User: My starting design is a 74-residue minibinder against the transcriptional regulator MraZ from Salinispora tropica.

Target: MFLGTHTPRLDDKGRLILPAKFRDELAGGVVITKGQERCLYVFPTPEFQHIADQLRAQPMTHKAARAYSRVFFASAHDEVPDKQGRVTIPGHLREYAALDRDLVVIGAHTRVEIWDRVAWESYLAESEDEFADIEEGVLPGL

Starting design: SYERLREFLKAVRQFPREFRRPVYRAARKILFLLRRNRRRAAEILERLIEAFPEGPKEPVEIAKALVAELEAAQ

Predicted complex (target, then binder):
């Protein structure tokens, strides 16, 4: 399970060191692909296989489902992090997500997400306004 | 330009609440365009400034400075 927010930097070779809290679960291999809102999704390889099986269940005749699958799988980059937890983000993924040197890496439960810092700050500020206004009738007290 | 855009984002909460969502979304579009099409990024930012003629002073001034940076091409 991936939780929390981390602020690593991308090096001049397009590499980042994964947060220490995420390394054990990602050590066996990762798949990095395009995510919604122009972020990158990072899956443990077994979880990526599970997602792939779910997507395969979609009808092949649906144009939107085909387009989604093509982008999702064709953009996918698999690798095994090095012993320091470093991964390389290919150029086409860095371009898609508009990654500069300052990144935000978040835990999103079953996946990790990589964001440009400005993109994340903008998305979070927008989303927090909406989250704060959610009616409490469906959220249990903590 | 990147740092100026980040400066702008920190000031977006000075806009009335109902206008913040489109401003945040415009900022993300501008981020995508900074290295791809500086002219288009400046055009979007100019339209944003024009849409809020009585907008909050600080973020509008940062936006104007960013337009000047983008148009100082070459």
């Amino acid at each position: 399970m991936f939780l929390g927010t981390h602020t690593p930097r991308l090096d001049d070779k397009g590499r980042l060191i994964l947060p220490a809290k995420f390394r054990d679960e990602l050590a066996g291999g990762v798949v990095i692909t395009k995510g919604q809102e122009r972020c990158l999704y990072v899956f443990p390889t077994p979880e990526f296989q599970h997602i792939a099986d779910q997507l395969r269940a979609q009808p092949m005749t649906h144009k939107a489902a085909r387009a989604y699958s093509r982008v999702f799988f064709a953009s996918a980059h698999d690798e095994v992090p090095d012993k320091q937890g470093r991964v390389t983000i290919p150029g086409h993924l860095r371009e898609y997500a508009a990654l500069d040197r300052d990144l935000v890496v978040i835990g999103a439960h079953t996946r990790v997400e990589i964001w440009d810092r400005v993109a994340w700050e903008s998305y979070l500020a927008e989303s927090e306004d909406e989250f704060a206004d959610i009616e409490e009738g469906v959220l249990p007290g903590l | 330009s990147y740092e100026r855009l980040r400066e702008f984002l920190k000031a977006v909460r000075q806009f009335p609440r109902e206008f913040r969502r489109p401003v945040y979304r415009a900022a993300r579009k501008i981020l995508f365009l900074l290295r791809r099409n500086r002219r288009r990024a400046a055009e979007i930012l100019e339209r944003l400034i024009e849409a809020f003629p009585e907008g909050p002073k600080e973020p509008v001034e940062i936006a104007k400075a960013l337009v000047a940076e983008l148009e100082a091409a070459q």

How does it sit?

Expert: Its first two helices lie against a largely acidic surface. On binder helix 2, Arg17, Arg21, Arg25 and Arg28 form salt bridges along a target helix carrying Glu126, Glu130 and Asp133. Binder Tyr2, Leu5, Leu9 and Leu31 gather around target Val118. The structures and binding effects here are computed rather than measured, so they may be mistaken.

User: Rate E18R, R28A and F32R together: helps, hurts, or neutral?

Expert: Hurts, by prediction. Binder Arg28 hydrogen-bonds to target Ser122, pairs with Glu126 and rests against Ala119 and Tyr123; alanine does none of this. Binder Arg32 keeps phenylalanine's contact with target Arg38 but brings like charges together, while position 18 makes no steady contact either way. R28A and F32R are both plausible culprits. The starting design remains the template.

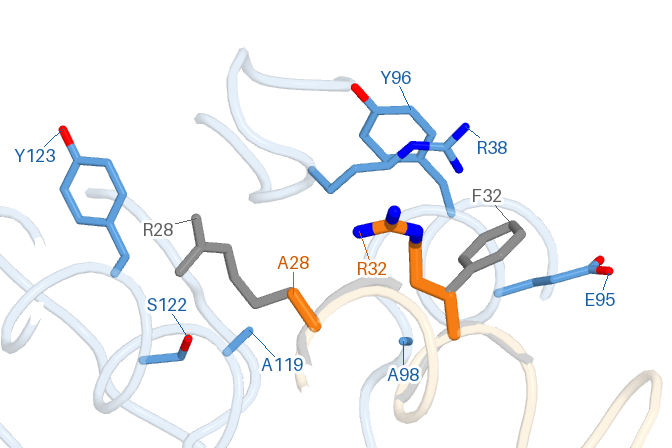
R28A and F32R near target Arg38, Ser122 and Tyr123, with old side chains gray, new ones orange and target residues blue. Here and below, any dashes link polar atoms that lie close in one sampled model; the text follows the consensus of the predictions, so the two can differ.

User: Could E54R with L66F cost the binder some of its grip?

Expert: Yes, the predicted grip loosens, so the template stays. Neither binder position, 54 in a loop or 66 in helix 4, steadily touches the target before or after. A few contacts vanish elsewhere, including binder Phe32 against target Arg38, but nothing direct explains the result.

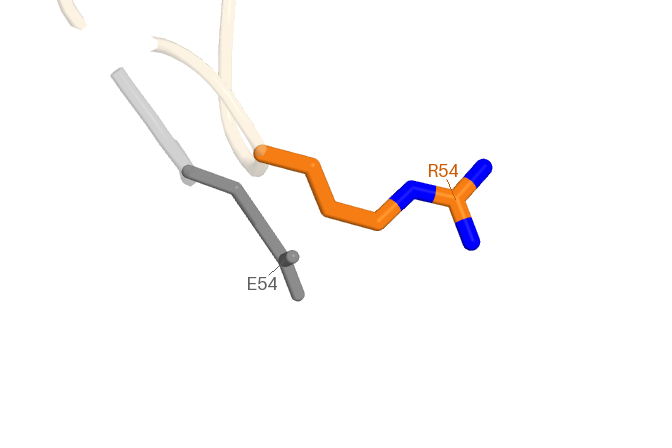
E54R, with no target residue close enough to draw.

User: What's R21P with E54R likely to do to binding?

Expert: Likely diminish it, according to the predictions. Binder Arg21 bridges to target Glu126 and Glu130, whereas proline only grazes Glu126 and may also distort helix 2. Position 54 stays out of contact. Proline is the likelier cause, though it is not isolated, and neither substitution is kept.

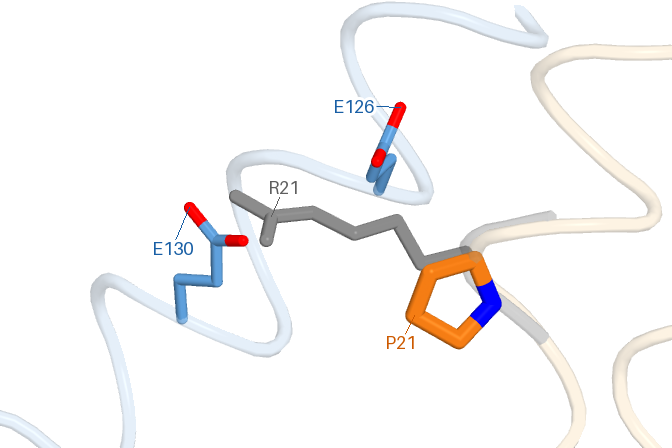
R21P beside target Glu126 and Glu130.

User: Tell me whether combining L31H, L48I and L66F tends to improve or spoil binding.

Expert: It tends to improve predicted binding slightly, and this variant becomes the template. In binder helix 2, His31 keeps leucine's contacts with target Ala98, Asp116 and Val118, gives up Ala119 and adds a hydrogen bond to Asp116, which binder Tyr2 lets go of. Binder positions 48, in helix 3, and 66 remain off the interface. A polar ring plausibly suits the aspartate, but this variant cannot apportion the credit.

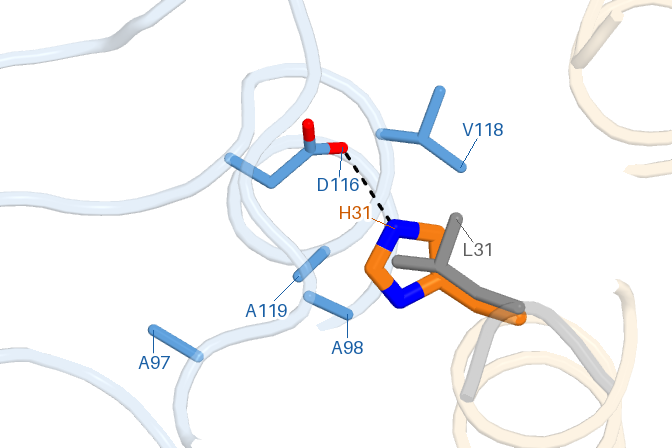
L31H among target Ala98, Asp116, Val118 and Ala119.

User: Rate Y24N: helps, hurts, or neutral?

Expert: Hurts badly in the prediction, so the template stands. Binder Tyr24, in helix 2, lies against target Ala125 and Glu126, with a backbone hydrogen bond to Ser122. With asparagine, the binder cannot be placed reliably, so its contacts are unknown. Presumably the small amide cannot replace the ring's broad packing surface.

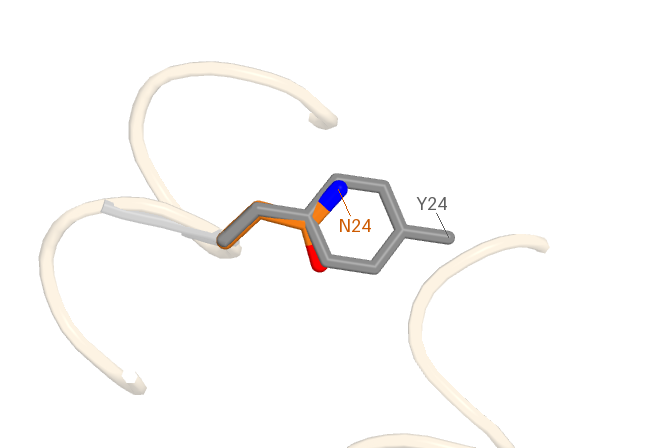
Y24N, with the old binder laid onto the new pose and no target residue near enough to draw.

User: Could Y2R with R36G loosen the binder's hold?

Expert: Yes, the modelled hold loosens greatly, and both are dropped. In binder helix 1, Tyr2 touches target Asp100 and Val118; arginine gains salt bridges to Asp100 and Asp116 but leaves Val118. Glycine removes the hydrogen bond from binder loop residue Arg36 to the backbone of target Glu95. Either substitution could be responsible, and extra salt bridges evidently guarantee nothing.

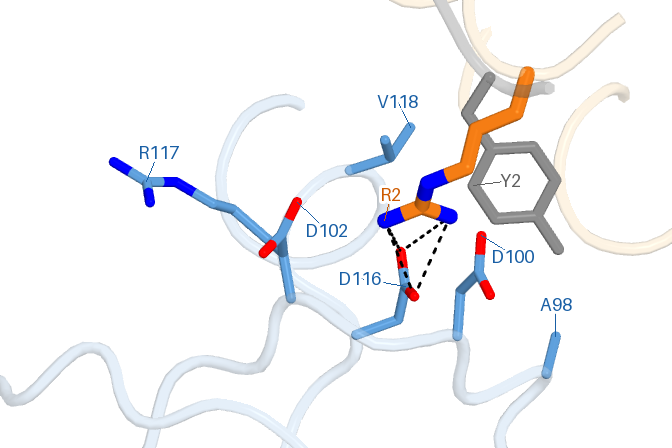
Y2R near target Asp100, Asp116 and Val118.

User: What are S1K, R28H and R35M likely to do together?

Expert: They are expected to diminish binding sharply, and none is kept. In the template, binder Ser1 has no steady contact, Arg28 holds target Ser122, Tyr123 and Glu126, and binder loop residue Arg35 engages target Asp100 and the Leu99 backbone. The variant has no dependable bound arrangement. Losing two arginines that pair with acids is a plausible cause.

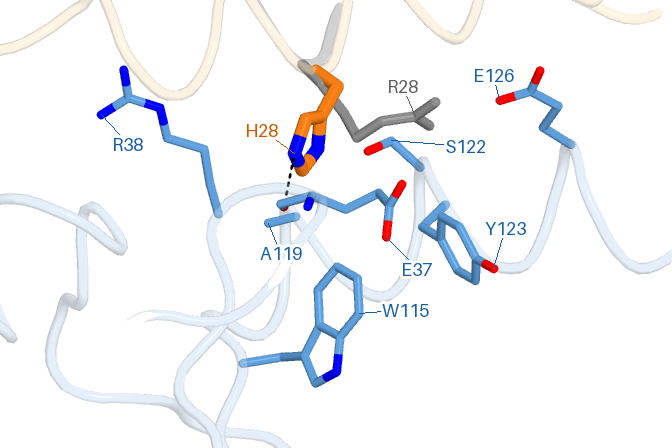
R28H near target Ser122, Tyr123 and Glu126.

User: Does R28L alone tend to improve or spoil binding?

Expert: It tends to spoil predicted binding severely, so Arg28 stays. No trustworthy placement emerges for this variant. Leucine can supply neither arginine's hydrogen bonds to target Ser122 nor its salt bridge to Glu126, which suggests that this site needs reach, charge and hydrogen-bond donors.

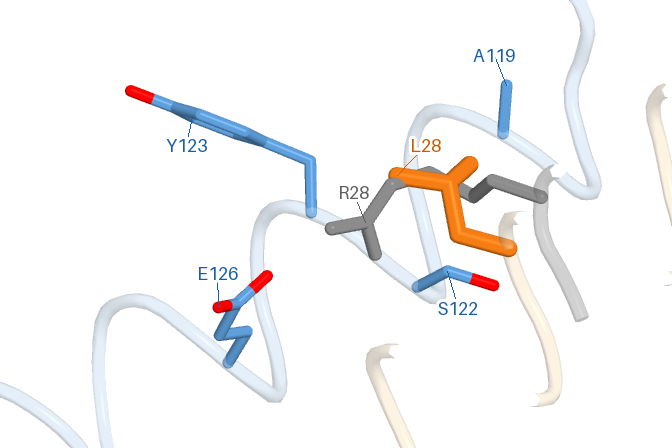
R28L with target Ala119, Ser122, Tyr123 and Glu126.

User: Rate R21K: helps, hurts, or neutral?

Expert: About neutral, as computed, and the template keeps arginine. Binder Lys21 still touches target Glu126 and bridges to Glu130, though the salt bridge to Glu126 goes. Set beside the proline variant, this suggests that a long, positive, helix-compatible residue is enough here.

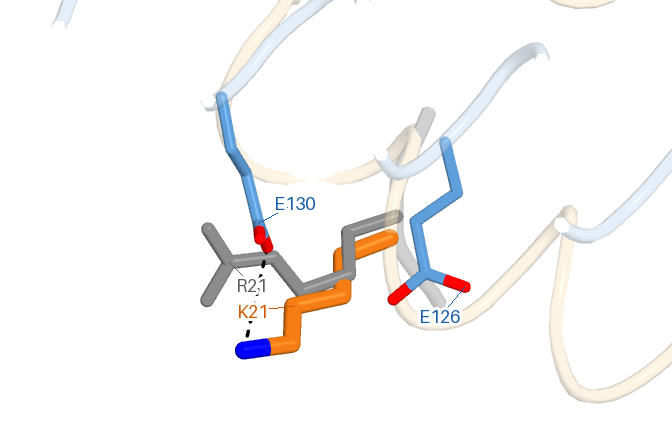
R21K beside target Glu126 and Glu130.

User: Could E7R with E54R cost the binder some grip?

Expert: No, the predicted grip tightens greatly, and both enter the template. Neither binder position 7, in helix 1, nor 54 makes steady target contact before or after. Elsewhere, binder Tyr2 gains contact with target Asp116 and a hydrogen bond to the Ala98 backbone, and binder Arg6 meets target Arg117. A more positive binder may suit this acidic surface at a distance. However, E54R also appears in two losing variants, so charge is only a tentative explanation, and neither substitution earns sole credit.

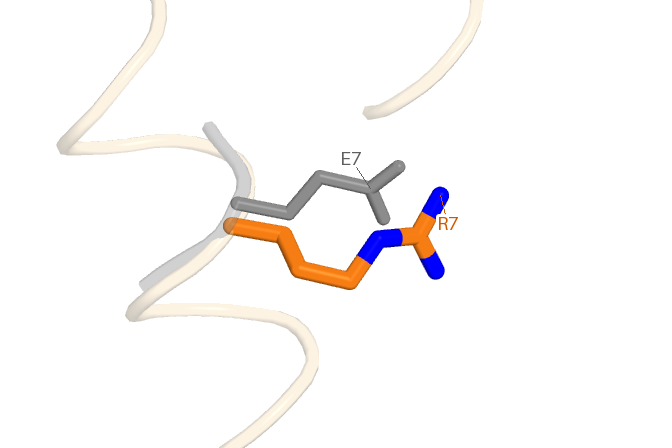
E7R, with no target residue within drawing range.

User: What's L9V likely to do to binding?

Expert: Likely enhance it, by prediction, and it joins the template. In binder helix 1, Leu9 touches target Val118 and Ser122, while valine touches Glu121 and Ser122. Binder Tyr24 also gains packing against target Ser122, so the shorter side chain may let the helices settle together more snugly.

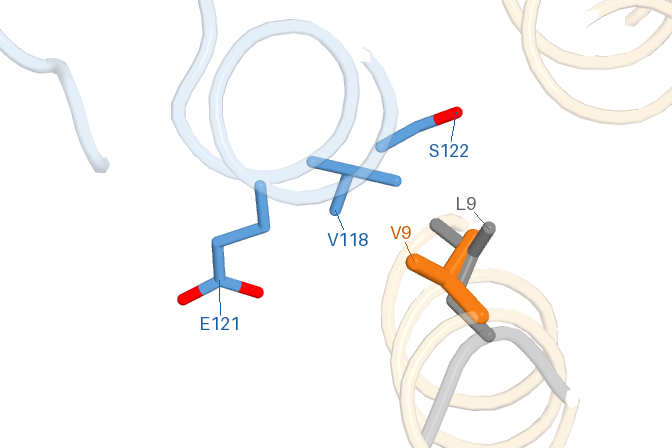
L9V near target Val118, Glu121 and Ser122.

User: Tell me whether R28L with H31L tends to improve or spoil binding.

Expert: It tends to spoil computed binding severely, leaving the template unchanged. The leucines remove the polar groups through which binder Arg28 holds target Ser122 and Glu126, and binder His31 holds target Ala98 and Asp116. No reliable complex results. R28L alone does the same in an earlier template, so this says little about position 31.

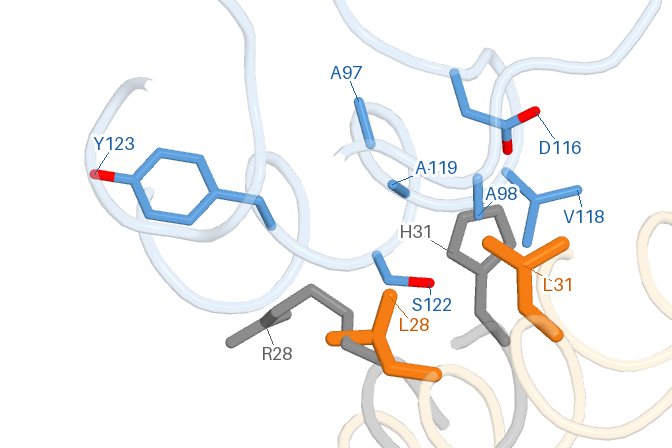
H31L and R28L near target Ala98, Asp116, Ser122 and Tyr123.

User: Rate Y2R with H31L: helps, hurts, or neutral?

Expert: Hurts, the prediction says, so neither is kept. Binder Arg2 retains tyrosine's hydrogen bond to the target Ala98 backbone and adds salt bridges to Asp100 and Asp116. Binder Leu31 still rests against target Ala98 and Asp116 but lacks histidine's hydrogen bonds to both. The new charge pairs apparently do not make up for what is lost.

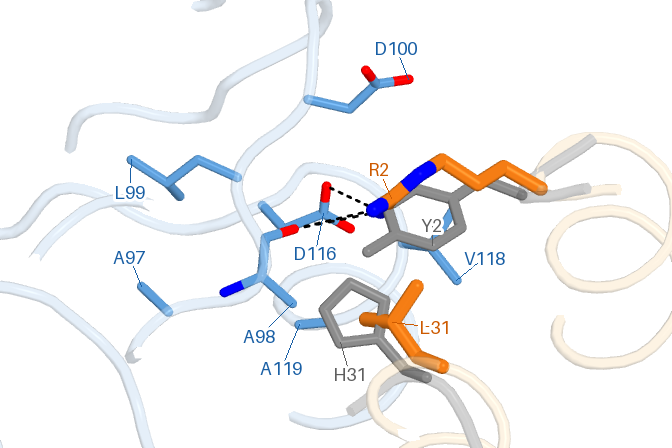
H31L and Y2R around target Ala98, Asp100 and Asp116.

User: Could F32M weaken the grip?

Expert: No, the modelled grip stays about as before, and the template keeps Phe32. In binder helix 2, methionine preserves phenylalanine's contact with target Arg38 and adds Ala98, while binder Arg17 loses its salt bridge to target Asp133. An aromatic ring seems unnecessary here.

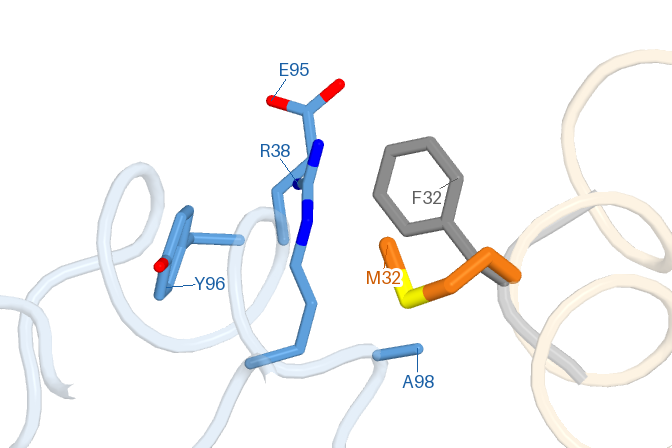
F32M beside target Arg38 and Ala98.

User: What's H31L alone likely to do?

Expert: Likely diminish predicted binding, so His31 stays. Leucine swaps contact with target Val118 for Ala119 and forfeits the hydrogen bonds to Asp116 and the Ala98 backbone. Binder Tyr2 picks up a bond to target Asp116, apparently without compensating. This variant isolates position 31 and supports histidine's value there, probably as a hydrogen-bond partner.

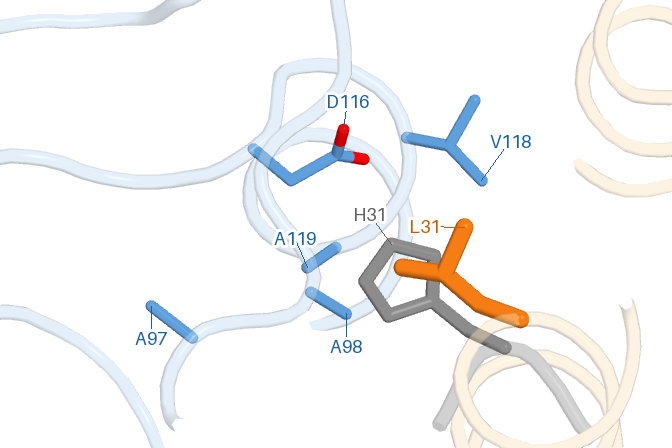
H31L among target Ala98, Asp116, Val118 and Ala119.

User: Which design comes out best overall?

Expert: The template carrying E7R, L9V, L31H, L48I, E54R and L66F. It is predicted to bind far better than the start, with a confidently modelled interface.

Final design: SYERLRRFVKAVRQFPREFRRPVYRAARKIHFLLRRNRRRAAEILERIIEAFPRGPKEPVEIAKAFVAELEAAQ

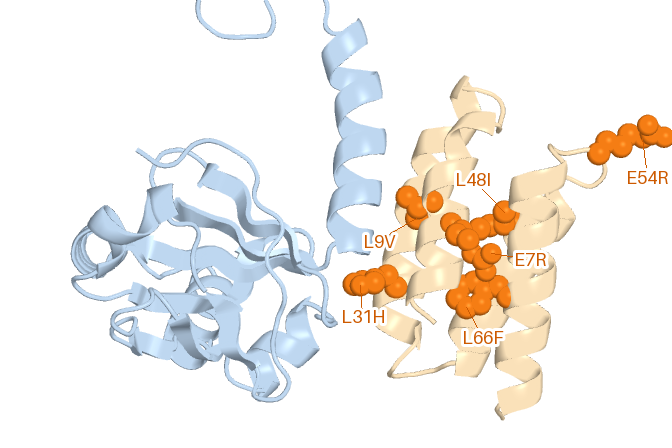
The whole final complex, with the target pale blue, the binder pale orange and side chains that differ from the start as orange spheres.

User: What does this target want from a binder?

Expert: The predictions favor a positive helix facing target Glu126, Glu130 and Asp133. Single substitutions point most strongly to binder Arg28, for its salt bridge and hydrogen bonds, and Tyr24, for its broad ring. They also favor binder His31 beside target Asp116, and compact valine over leucine at binder position 9. Position 21 accepts arginine or lysine, and 32 accepts phenylalanine or methionine.

Binder Tyr2, Leu5, Arg6, Arg17, Arg25 and Arg35 complete the interface, though none is tested alone. Arginines at 7 and 54 are favored as a pair despite making no steady contact.

The predictions argue against replacing Arg28 or shrinking Tyr24 to asparagine. Proline at 21, arginine at 2 and a positive charge at 32, beside target Arg38, also look best avoided, although that evidence comes only from combined substitutions.